# Antibody Fv against ribonuclease P protein component 4

The target is ribonuclease P protein component 4 from Pyrococcus furiosus.

Target sequence: MAKYNEKKEKKRIAKERIDILFSLAERVFPYSPELAKRYVELALLVQQKAKVKIPRKWKRRYCKKCHAFLVPGINARVRLRQKRMPHIVVKCLECGHIMRYPYIKEIKKRRKEKMEY

Starting Fv, numbered sequentially along each chain: VH: EVQLVQSGAEVKKPGASVKVSCKASGYTFTYAFIHWVRQAPGQGLEWIGGIDPDTGYRKYRQKFQGRVTMTADTSTSTVYMELSSLRSEDTAVYYCARPWYDEEYGVVLMEFYVWGQGTLVTVSS VL: DVQVTQSPSSLSASVGDRVTITCRSSQSLTDDDGDNDLSWYLHKPGKAPQLLIYEGSNRASGVPDRFSGSGSGTDFTLTISSLQPEDFATYYCMQSFLAPLTFGQGTKVEIK

Predicted complex (target, then binder):
Amino acid sequence: MAKYNEKKEKKRIAKERIDILFSLAERVFPYSPELAKRYVELALLVQQKAKVKIPRKWKRRYCKKCHAFLVPGINARVRLRQKRMPHIVVKCLECGHIMRYPYIKEIKKRRKEKMEY
Amino acid sequence: EVQLVQSGAEVKKPGASVKVSCKASGYTFTYAFIHWVRQAPGQGLEWIGGIDPDTGYRKYRQKFQGRVTMTADTSTSTVYMELSSLRSEDTAVYYCARPWYDEEYGVVLMEFYVWGQGTLVTVSS
Amino acid sequence: DVQVTQSPSSLSASVGDRVTITCRSSQSLTDDDGDNDLSWYLHKPGKAPQLLIYEGSNRASGVPDRFSGSGSGTDFTLTISSLQPEDFATYYCMQSFLAPLTFGQGTKVEIK
């Protein structure tokens, strides 16, 4: 009766742990980028073991090659490419790796609200 | 018009600290990043680090790690750079600068489009 | 760290001359999309630096057509096609391919 929900609950707990680890990476980044990288690496291990997706809010906040936690405008560059279809190109300035993401209108929601000031 | 206005010149003794301000206007302060660049007499430009005023996230060039602190005050739209344990080789003009940012698409490039007027910091005994 | 080295360190030229400044990087500044992460700045004494060229060859807004950038990989060139009196300044290249961001040592252009 509750057994079919145990697998779903294990994946939910894994997603929560990933969110905590990325939140820790974000908090420590100003003080220790290397410790932030370690938290990113731990989050990726949890993700691999539980076979869950990284939450959307963190998907663009780490380098897939060197695992540095990324802060656009500080250690990451963000460019719009318009070749055939618009997409976002993020470059990690720690190792030079380029990551590509589909264009997402909602990525600007927070900044758009601030522009109204 | 986007502007960055810095505090005035300072004279300090070795071992002291200096805190330089950079007041932003003409845009929403928390939307863009502020970087600091200096030029010592007879020398070229040197990047010090940068801060995101919205979150307080910052990164410093390693040679300054432990001596530099960047902070932001959103109520006054001002970024501060404090450099401690000053040495004679820290004598320089200090600039704040803003990388290019396009709020429509979230584009941020690492070229410095807007600069402050500079603050001369002189370290002498 | 990525090093960029400018040549020459200084030059003297007359109004109307064509001026060429080079910037050489310790590694390629060209990314996988073919974009060049190199910019050029003009700096006059007592004034803030001014962005002239971004991404190797694109003129910044308000920069006169006499300024052009070219190059790729490790070698980049800033050209002033016809030097004007207001172009007396020191010119810097900057790489933004990898952190930390680094500038060339500068090229001082003196008008005869």

All structures and changes in binding described here are computed predictions, not measurements.

## CDR-H3 and the light-chain loops

The first variant is H:Pro99Leu, in CDR-H3 (H: and L: mark the antibody's heavy and light chains, and unprefixed residues are the target's). The proline has no consistent contact with the target. Predicted affinity rises, and the variant becomes the parent, the design on which further substitutions are made. The leucine rests against target Gly73. Glycine leaves its backbone exposed, so a larger nonpolar side chain probably covers surface that proline cannot reach.

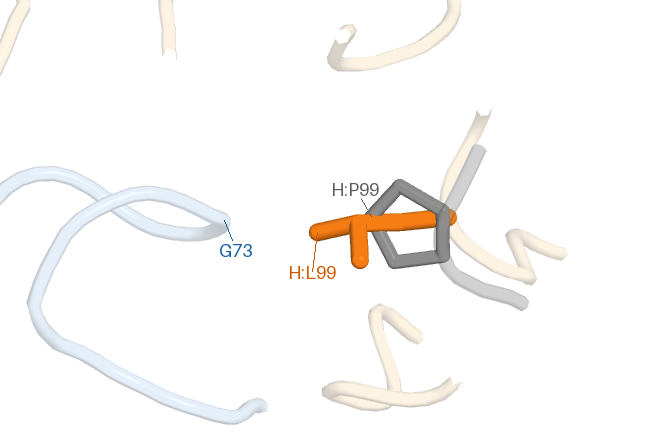
H:Pro99Leu beside Gly73, with the old side chain in gray, the new one in orange and the target in blue. Only one of the repeated predictions is pictured each time, with dashes for its possible hydrogen bonds; the description keeps to bonds found in a majority of the models.

L:Asp33Glu lengthens a CDR-L1 acid that forms a salt bridge with target Arg100. The calculation slightly favors it, and it is carried forward. The glutamate pairs with both Arg81 and Arg100, makes a backbone hydrogen bond to Arg81 and lies against Val89. Its extra methylene may help it span the two arginines.

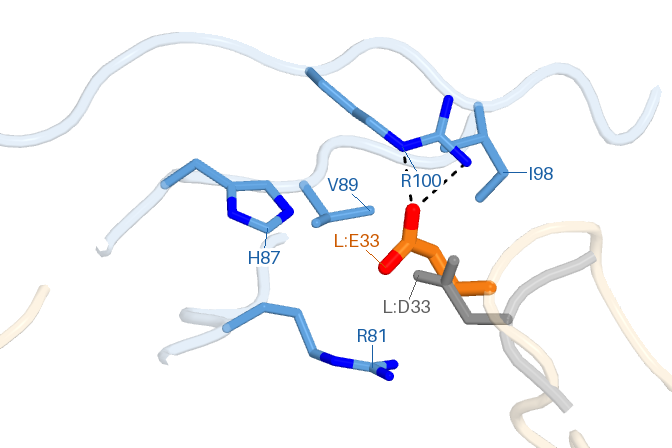
L:Asp33Glu among target Arg81, His87, Val89, Ile98 and Arg100.

H:Leu109Trp/L:Phe97Tyr enlarges a CDR-H3 leucine that touches target Arg77 and adds a hydroxyl to a CDR-L3 ring lying against Lys91. This variant is expected to be a slightly weaker binder, so the parent stays. The tyrosine keeps the packing and backbone hydrogen bond with Lys91, while the tryptophan sits against Arg79 instead of Arg77, and CDR-L1 loses some packing on Ile98 and Arg100. The bulky indole may disturb this basic patch, but neither substitution is tested alone.

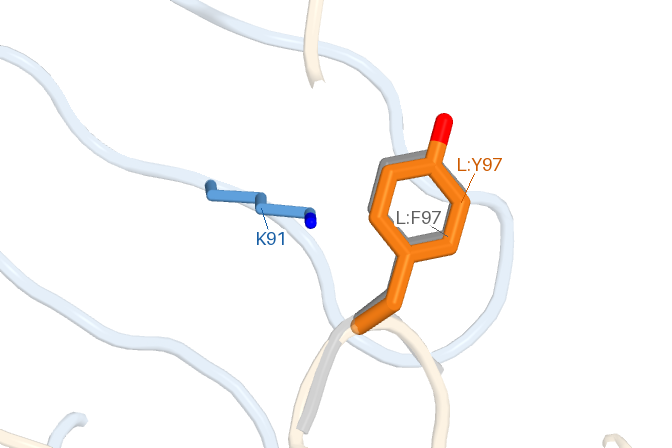
L:Phe97Tyr next to target Lys91.

H:Met110Pro replaces a CDR-H3 methionine nestled against target Gly73, Arg77 and Leu93. Predicted affinity falls sharply, and the methionine is retained. The model finds no reliable placement for this variant, so there are no new contacts to read. Proline probably both removes a long, adaptable side chain from the center of the site and constrains the loop's backbone.

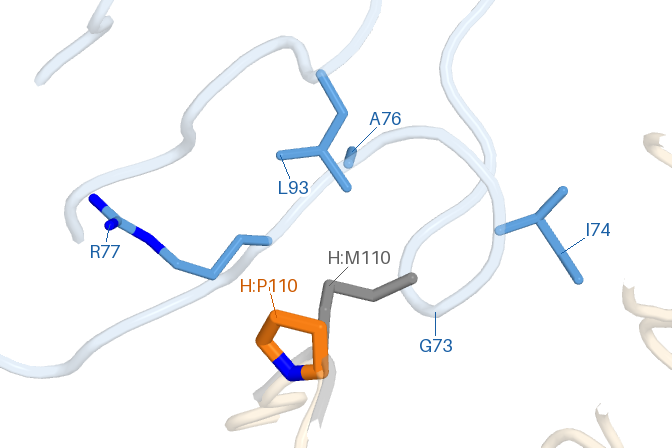
H:Met110Pro with target Gly73, Ile74, Ala76, Arg77 and Leu93.

In H:Tyr105Thr/L:Ala99Leu, the CDR-H3 tyrosine starts out against target Leu80 and Tyr103, and the CDR-L3 alanine touches Leu93 and shares a main-chain hydrogen bond with it. The pair is favored by the calculation and joins the parent. The threonine keeps only the Leu80 contact, and H:Val107 gains one with Leu80 too. L:Leu99 preserves both interactions with Leu93 and also reaches Asn75. Fuller packing around an existing hydrogen bond is a plausible reason, although the gain belongs to the two substitutions together.

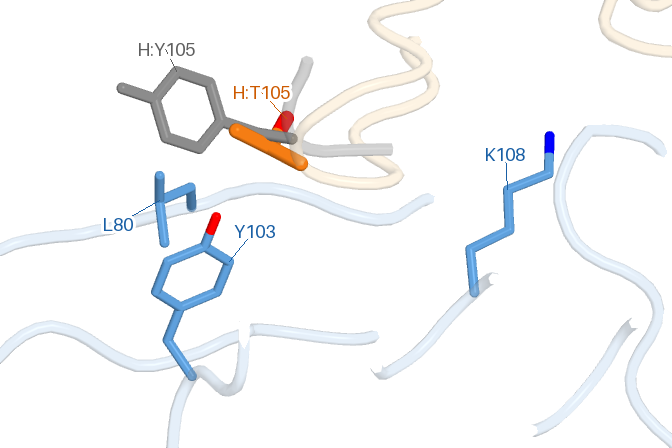
H:Tyr105Thr near target Leu80, Tyr103 and Lys108.

## The CDR-L1 acids, CDR-H1 and CDR-H2

L:Asp35Tyr/L:Asp37Glu alters two acids facing the target's basic strands. L:Asp35 forms salt bridges with Arg79 and Arg81, and L:Asp37 with Arg77, Arg79 and Lys91. Predicted affinity is about the same, and the parent is kept. The tyrosine lies on Arg79 without pairing charges, while the glutamate bridges Arg77 and Arg79 but not Lys91. New heavy-chain contacts with the target's C-terminal tail might offset the lost salt bridges, or the acidic cluster may have charge to spare.

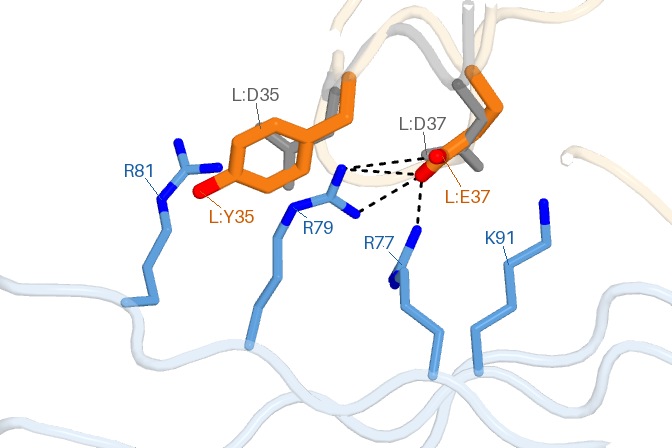
L:Asp35Tyr/L:Asp37Glu facing target Arg77, Arg79, Arg81 and Lys91.

H:Phe33Tyr adds a hydroxyl to the CDR-H1 ring that covers target Pro72 and Gly73. The calculation shows no real preference, so phenylalanine stays. The tyrosine keeps that packing and hydrogen bonds to Lys108 and Arg111, while H:Val108 loses touch with Pro72 and H:Met110 with Arg77. Hydrogen bonds to exposed, flexible side chains compete with water, which may be why they add little.

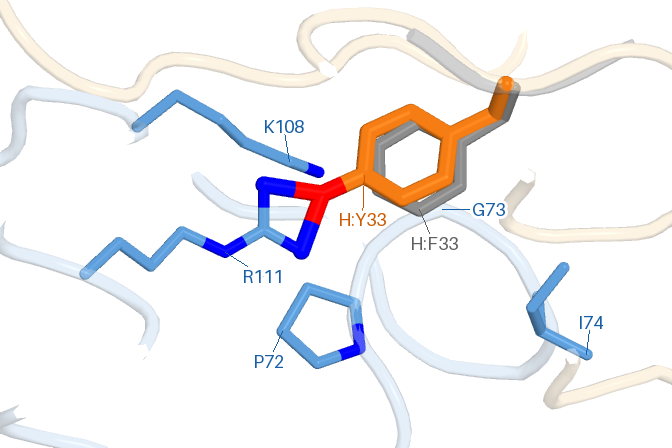
H:Phe33Tyr with target Pro72, Gly73, Ile74, Lys108 and Arg111.

L:Asp35Gln neutralizes the acid that pairs with target Arg79 and Arg81. The variant is expected to bind about as well as the parent and is not adopted. The glutamine still rests on Arg79, but both salt bridges are gone, as is one between L:Glu55 and Arg81. Together with the earlier tyrosine, this suggests that the position can do without a charge while its neighbors remain acidic.

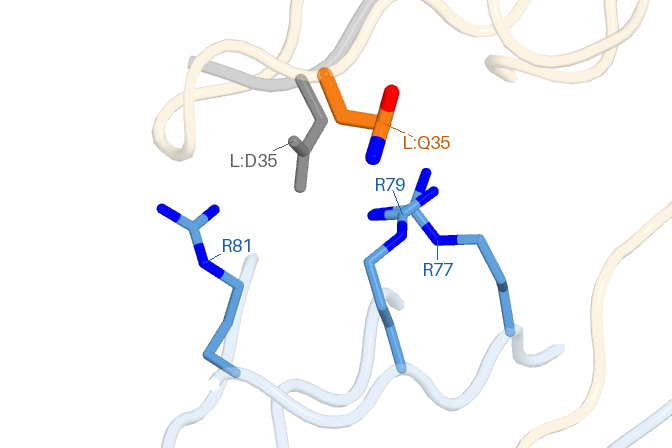
L:Asp35Gln beside target Arg77, Arg79 and Arg81.

H:Tyr57Leu/H:Arg58Ala shrinks two adjacent CDR-H2 residues. The tyrosine hydrogen bonds to target Glu26 and lies against Glu26, Pro30 and Val71, and the arginine leans on Pro30. Predicted affinity rises, and both substitutions pass into the parent. The leucine keeps the tyrosine's packing partners without the hydrogen bond, while the alanine only grazes Phe29, Pro30 and Ile74. This largely nonpolar patch may suit compact side chains that are easy to strip of water, though the contacts alone do not explain the gain.

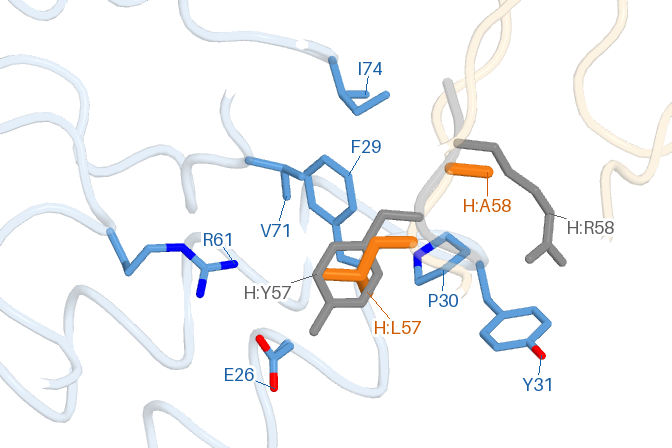
H:Tyr57Leu/H:Arg58Ala with target Glu26, Phe29, Pro30, Val71 and Ile74.

H:Phe33Tyr/L:Glu33Asp revisits the ring over target Pro72 and Gly73 and shortens the acid that bridges Arg81 and Arg100 and touches Val89 and Ile98. By the model, binding is about as likely as before, and the parent stands. The tyrosine packs as phenylalanine does, and the aspartate keeps both salt bridges but gives up the nonpolar contacts. Glutamate's earlier slight advantage does not show in this combination, which suggests that the acid's length is a minor matter.

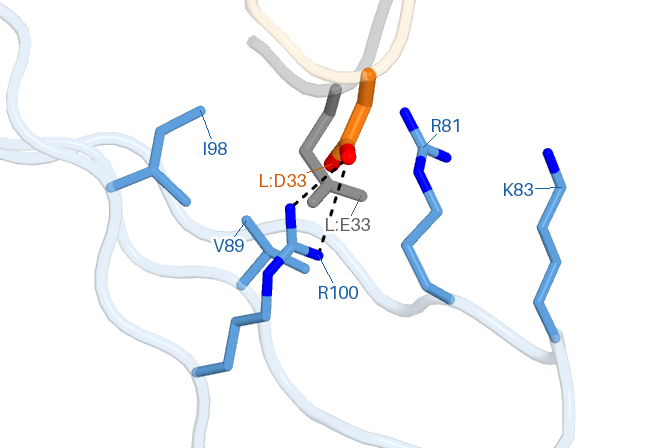
L:Glu33Asp among target Arg81, Lys83, Val89, Ile98 and Arg100.

L:Asp32Ser removes a CDR-L1 charge that only brushes target Ile98 and Arg100. Predicted affinity holds level, and the aspartate remains. The serine makes just a glancing contact with Ile98. The position probably sits too far toward the rim for its charge to count.

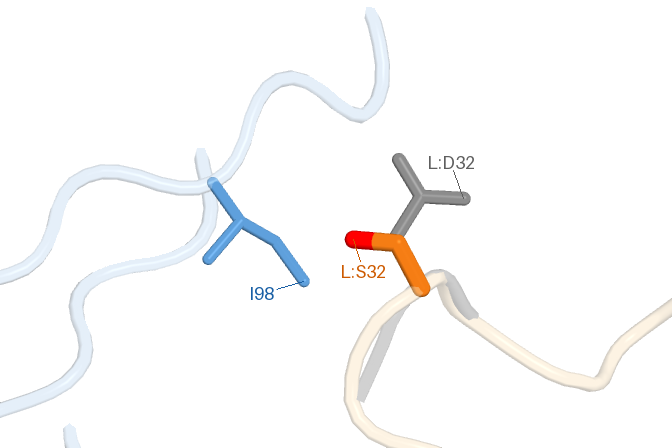
L:Asp32Ser near target Ile98.

## The heavy-chain loops and their light-chain neighbors

H:Glu103Leu/H:Glu104Asn takes two acids out of CDR-H3. The first has no lasting contact, and the second skims target Lys105 and Glu106. The calculation rates the variant level with the parent, which is kept. The leucine lies against Arg111 and makes a backbone hydrogen bond to it, and the asparagine makes one to target Tyr103. CDR-H1 also picks up bonds to the tail, but H:Val108 leaves Pro72 and Gly73. Gains at the edge may simply balance losses at the center.

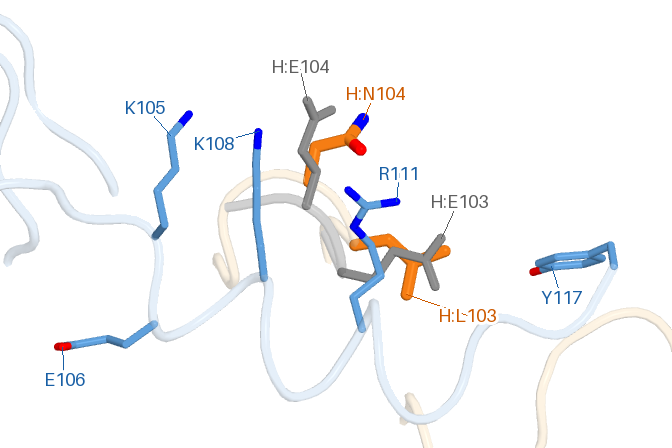
H:Glu103Leu/H:Glu104Asn with target Lys105, Glu106, Lys108, Arg111 and Tyr117.

H:Thr105Tyr/L:Glu33Asp restores two starting residues. In the current parent, the threonine touches target Tyr103, and the glutamate contacts Arg81, Arg100, Val89 and Ile98. Expected binding strength hardly moves, so neither reversal is taken up. The tyrosine covers Leu80 and Tyr103 and makes a backbone hydrogen bond to Arg111, while the aspartate holds both salt bridges. This hints that L:Ala99Leu mattered more than H:Tyr105Thr in their joint gain, though no variant isolates it.

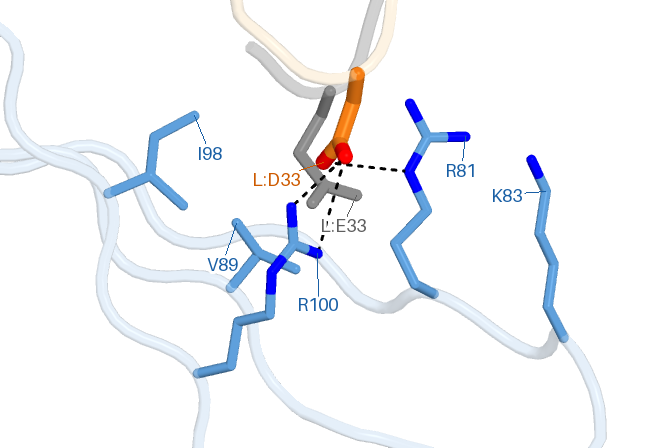
L:Glu33Asp shown with target Arg81, Lys83, Val89, Ile98 and Arg100.

H:Tyr31Gln/H:Glu103Gln changes one residue in CDR-H1 and one in CDR-H3, neither in regular contact with the target. Predicted affinity is essentially unchanged, and the parent stays. H:Gln31 finds no steady partner either, H:Gln103 scarcely reaches Lys105, and neighboring H:Glu104 gains polar contacts with Tyr103, Lys105 and Lys109. Both substituted positions probably face mostly solvent.

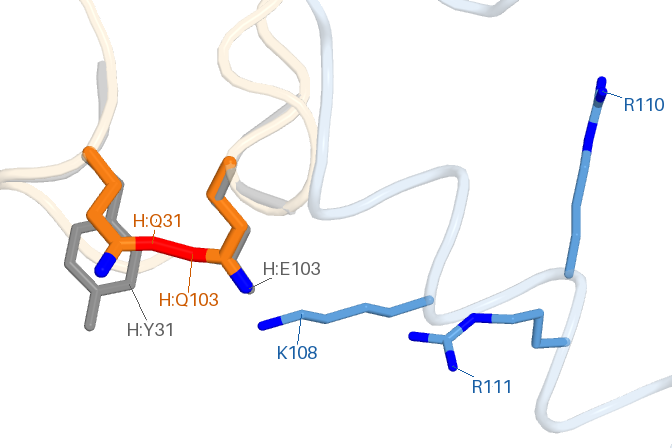
H:Tyr31Gln/H:Glu103Gln with target Lys108, Arg110 and Arg111.

H:Ala58Gly/H:Leu99Glu trims the alanine that grazes target Phe29, Pro30 and Ile74, and puts an acid in place of the leucine on Gly73. By the model, this variant is less likely to bind, and it is set aside. Both new residues keep the same neighbors, so chemistry is a likelier cause than lost contact. A carboxylate against Gly73 would shed water with no positive partner in return, and glycine may loosen CDR-H2. The two effects cannot be separated here.

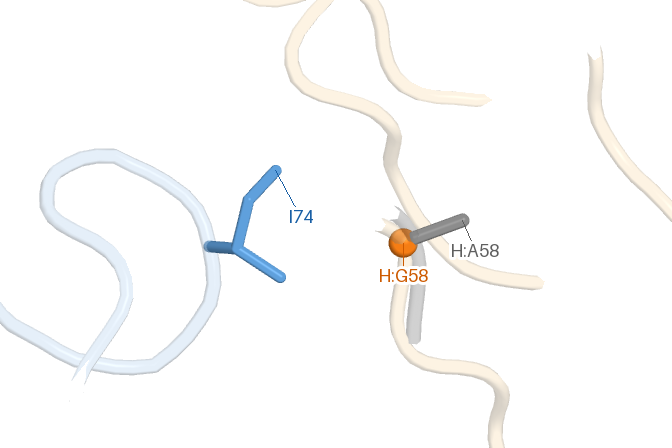
H:Ala58Gly next to target Ile74.

H:Tyr31Asn/H:Ala58Arg replaces the CDR-H1 tyrosine, which has no stable partner, and returns arginine to the spot where alanine lightly meets Phe29, Pro30 and Ile74. The pair is neither favored nor disfavored by the calculation, leaving the parent in place. The asparagine stays unengaged, while the arginine lies on Pro30 and hydrogen bonds to target Tyr31. Since arginine appears acceptable here, the earlier CDR-H2 gain may owe more to H:Tyr57Leu, which is never tested alone.

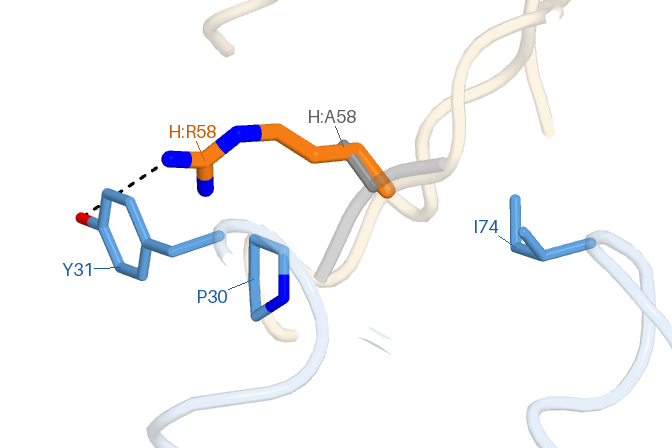
H:Ala58Arg beside target Pro30, Tyr31 and Ile74.

H:Phe33Tyr is now made alone on the current parent, where the ring still covers target Pro72 and Gly73. Predicted affinity stays about where it is, and phenylalanine is retained. The tyrosine keeps its packing and this time hydrogen bonds to Lys114. The hydroxyl finds different partners, or none, from one variant to another, which suggests that the target's tail has no settled position in these models.

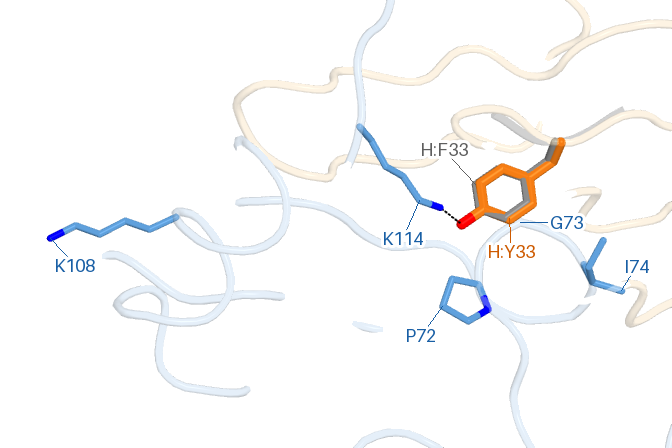
H:Phe33Tyr with target Pro72, Gly73, Ile74, Lys108 and Lys114.

L:Phe97Leu replaces the CDR-L3 phenylalanine that lies along target Lys91 and makes a backbone hydrogen bond to it. The variant is expected to be neither a stronger nor a weaker binder and is not carried forward. The leucine has only marginal contact with Lys91 and Leu93, while CDR-H3 gains contacts with Arg110 and Met115 in the target's tail. Either these compensate, or the ring contributes less than its position suggests.

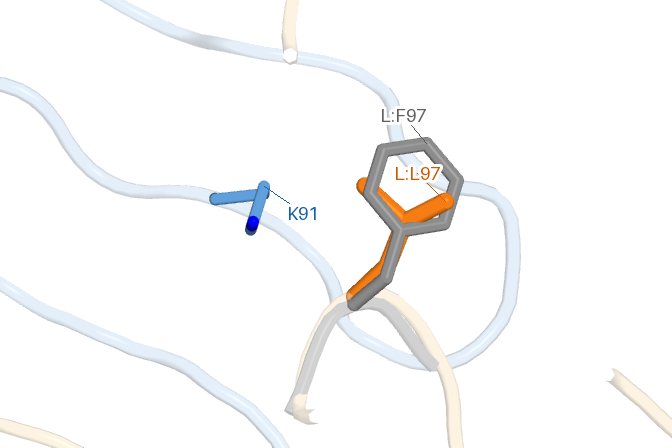
L:Phe97Leu next to target Lys91.

## The whole interface

The best design carries H:Tyr57Leu/H:Arg58Ala/H:Pro99Leu/H:Tyr105Thr/L:Asp33Glu/L:Ala99Leu. It is expected to be a far stronger binder than the starting Fv, and its interface is modelled with confidence.

Final Fv: VH: EVQLVQSGAEVKKPGASVKVSCKASGYTFTYAFIHWVRQAPGQGLEWIGGIDPDTGLAKYRQKFQGRVTMTADTSTSTVYMELSSLRSEDTAVYYCARLWYDEETGVVLMEFYVWGQGTLVTVSS VL: DVQVTQSPSSLSASVGDRVTITCRSSQSLTDDEGDNDLSWYLHKPGKAPQLLIYEGSNRASGVPDRFSGSGSGTDFTLTISSLQPEDFATYYCMQSFLLPLTFGQGTKVEIK

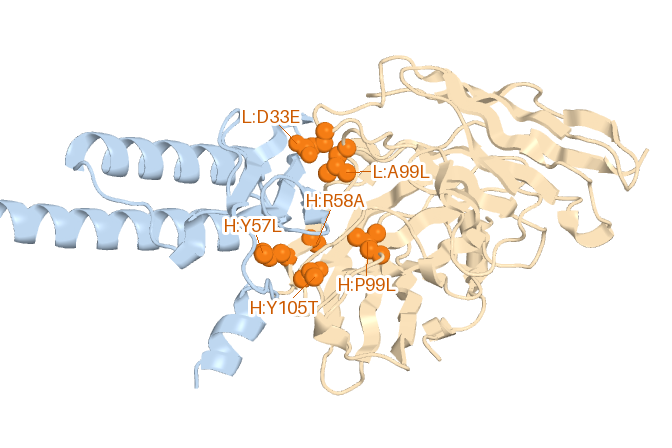
The final complex, with the target in pale blue, the Fv in pale orange and the side chains that differ from the start as orange spheres.

The predictions favor nonpolar cover over the target's Pro72–Gly73 loop. This comes from an aromatic ring at H:33, leucine at H:99, valine at H:108 and methionine at H:110, with hydrogen bonds from H:His35 and H:Val108 to the backbones of Gly73 and Val78, respectively. On the flanks, the favored designs have leucine at H:57, against Pro30 and Val71, and at L:99, against Asn75 and Leu93, although each arrives as half of a pair.

The favored designs also set acidic light-chain residues (L:Asp31, L:Glu33, L:Asp37 and L:Glu55) opposite the basic patch of Arg77, Arg79, Arg81, Lys91 and Arg100, while H:Lys59 pairs with Glu94. Glutamate has at most a slight edge over aspartate at L:33, and the charge at either L:32 or L:35 can be spared.

Above all, the predictions argue against proline at H:110. They also disfavor an acid at H:99 combined with glycine at H:58 and, mildly, tryptophan at H:109 combined with tyrosine at L:97. Extra contacts with the target's C-terminal tail come with no rise in predicted affinity, so the calculation points instead to close nonpolar packing in and around the center of the site.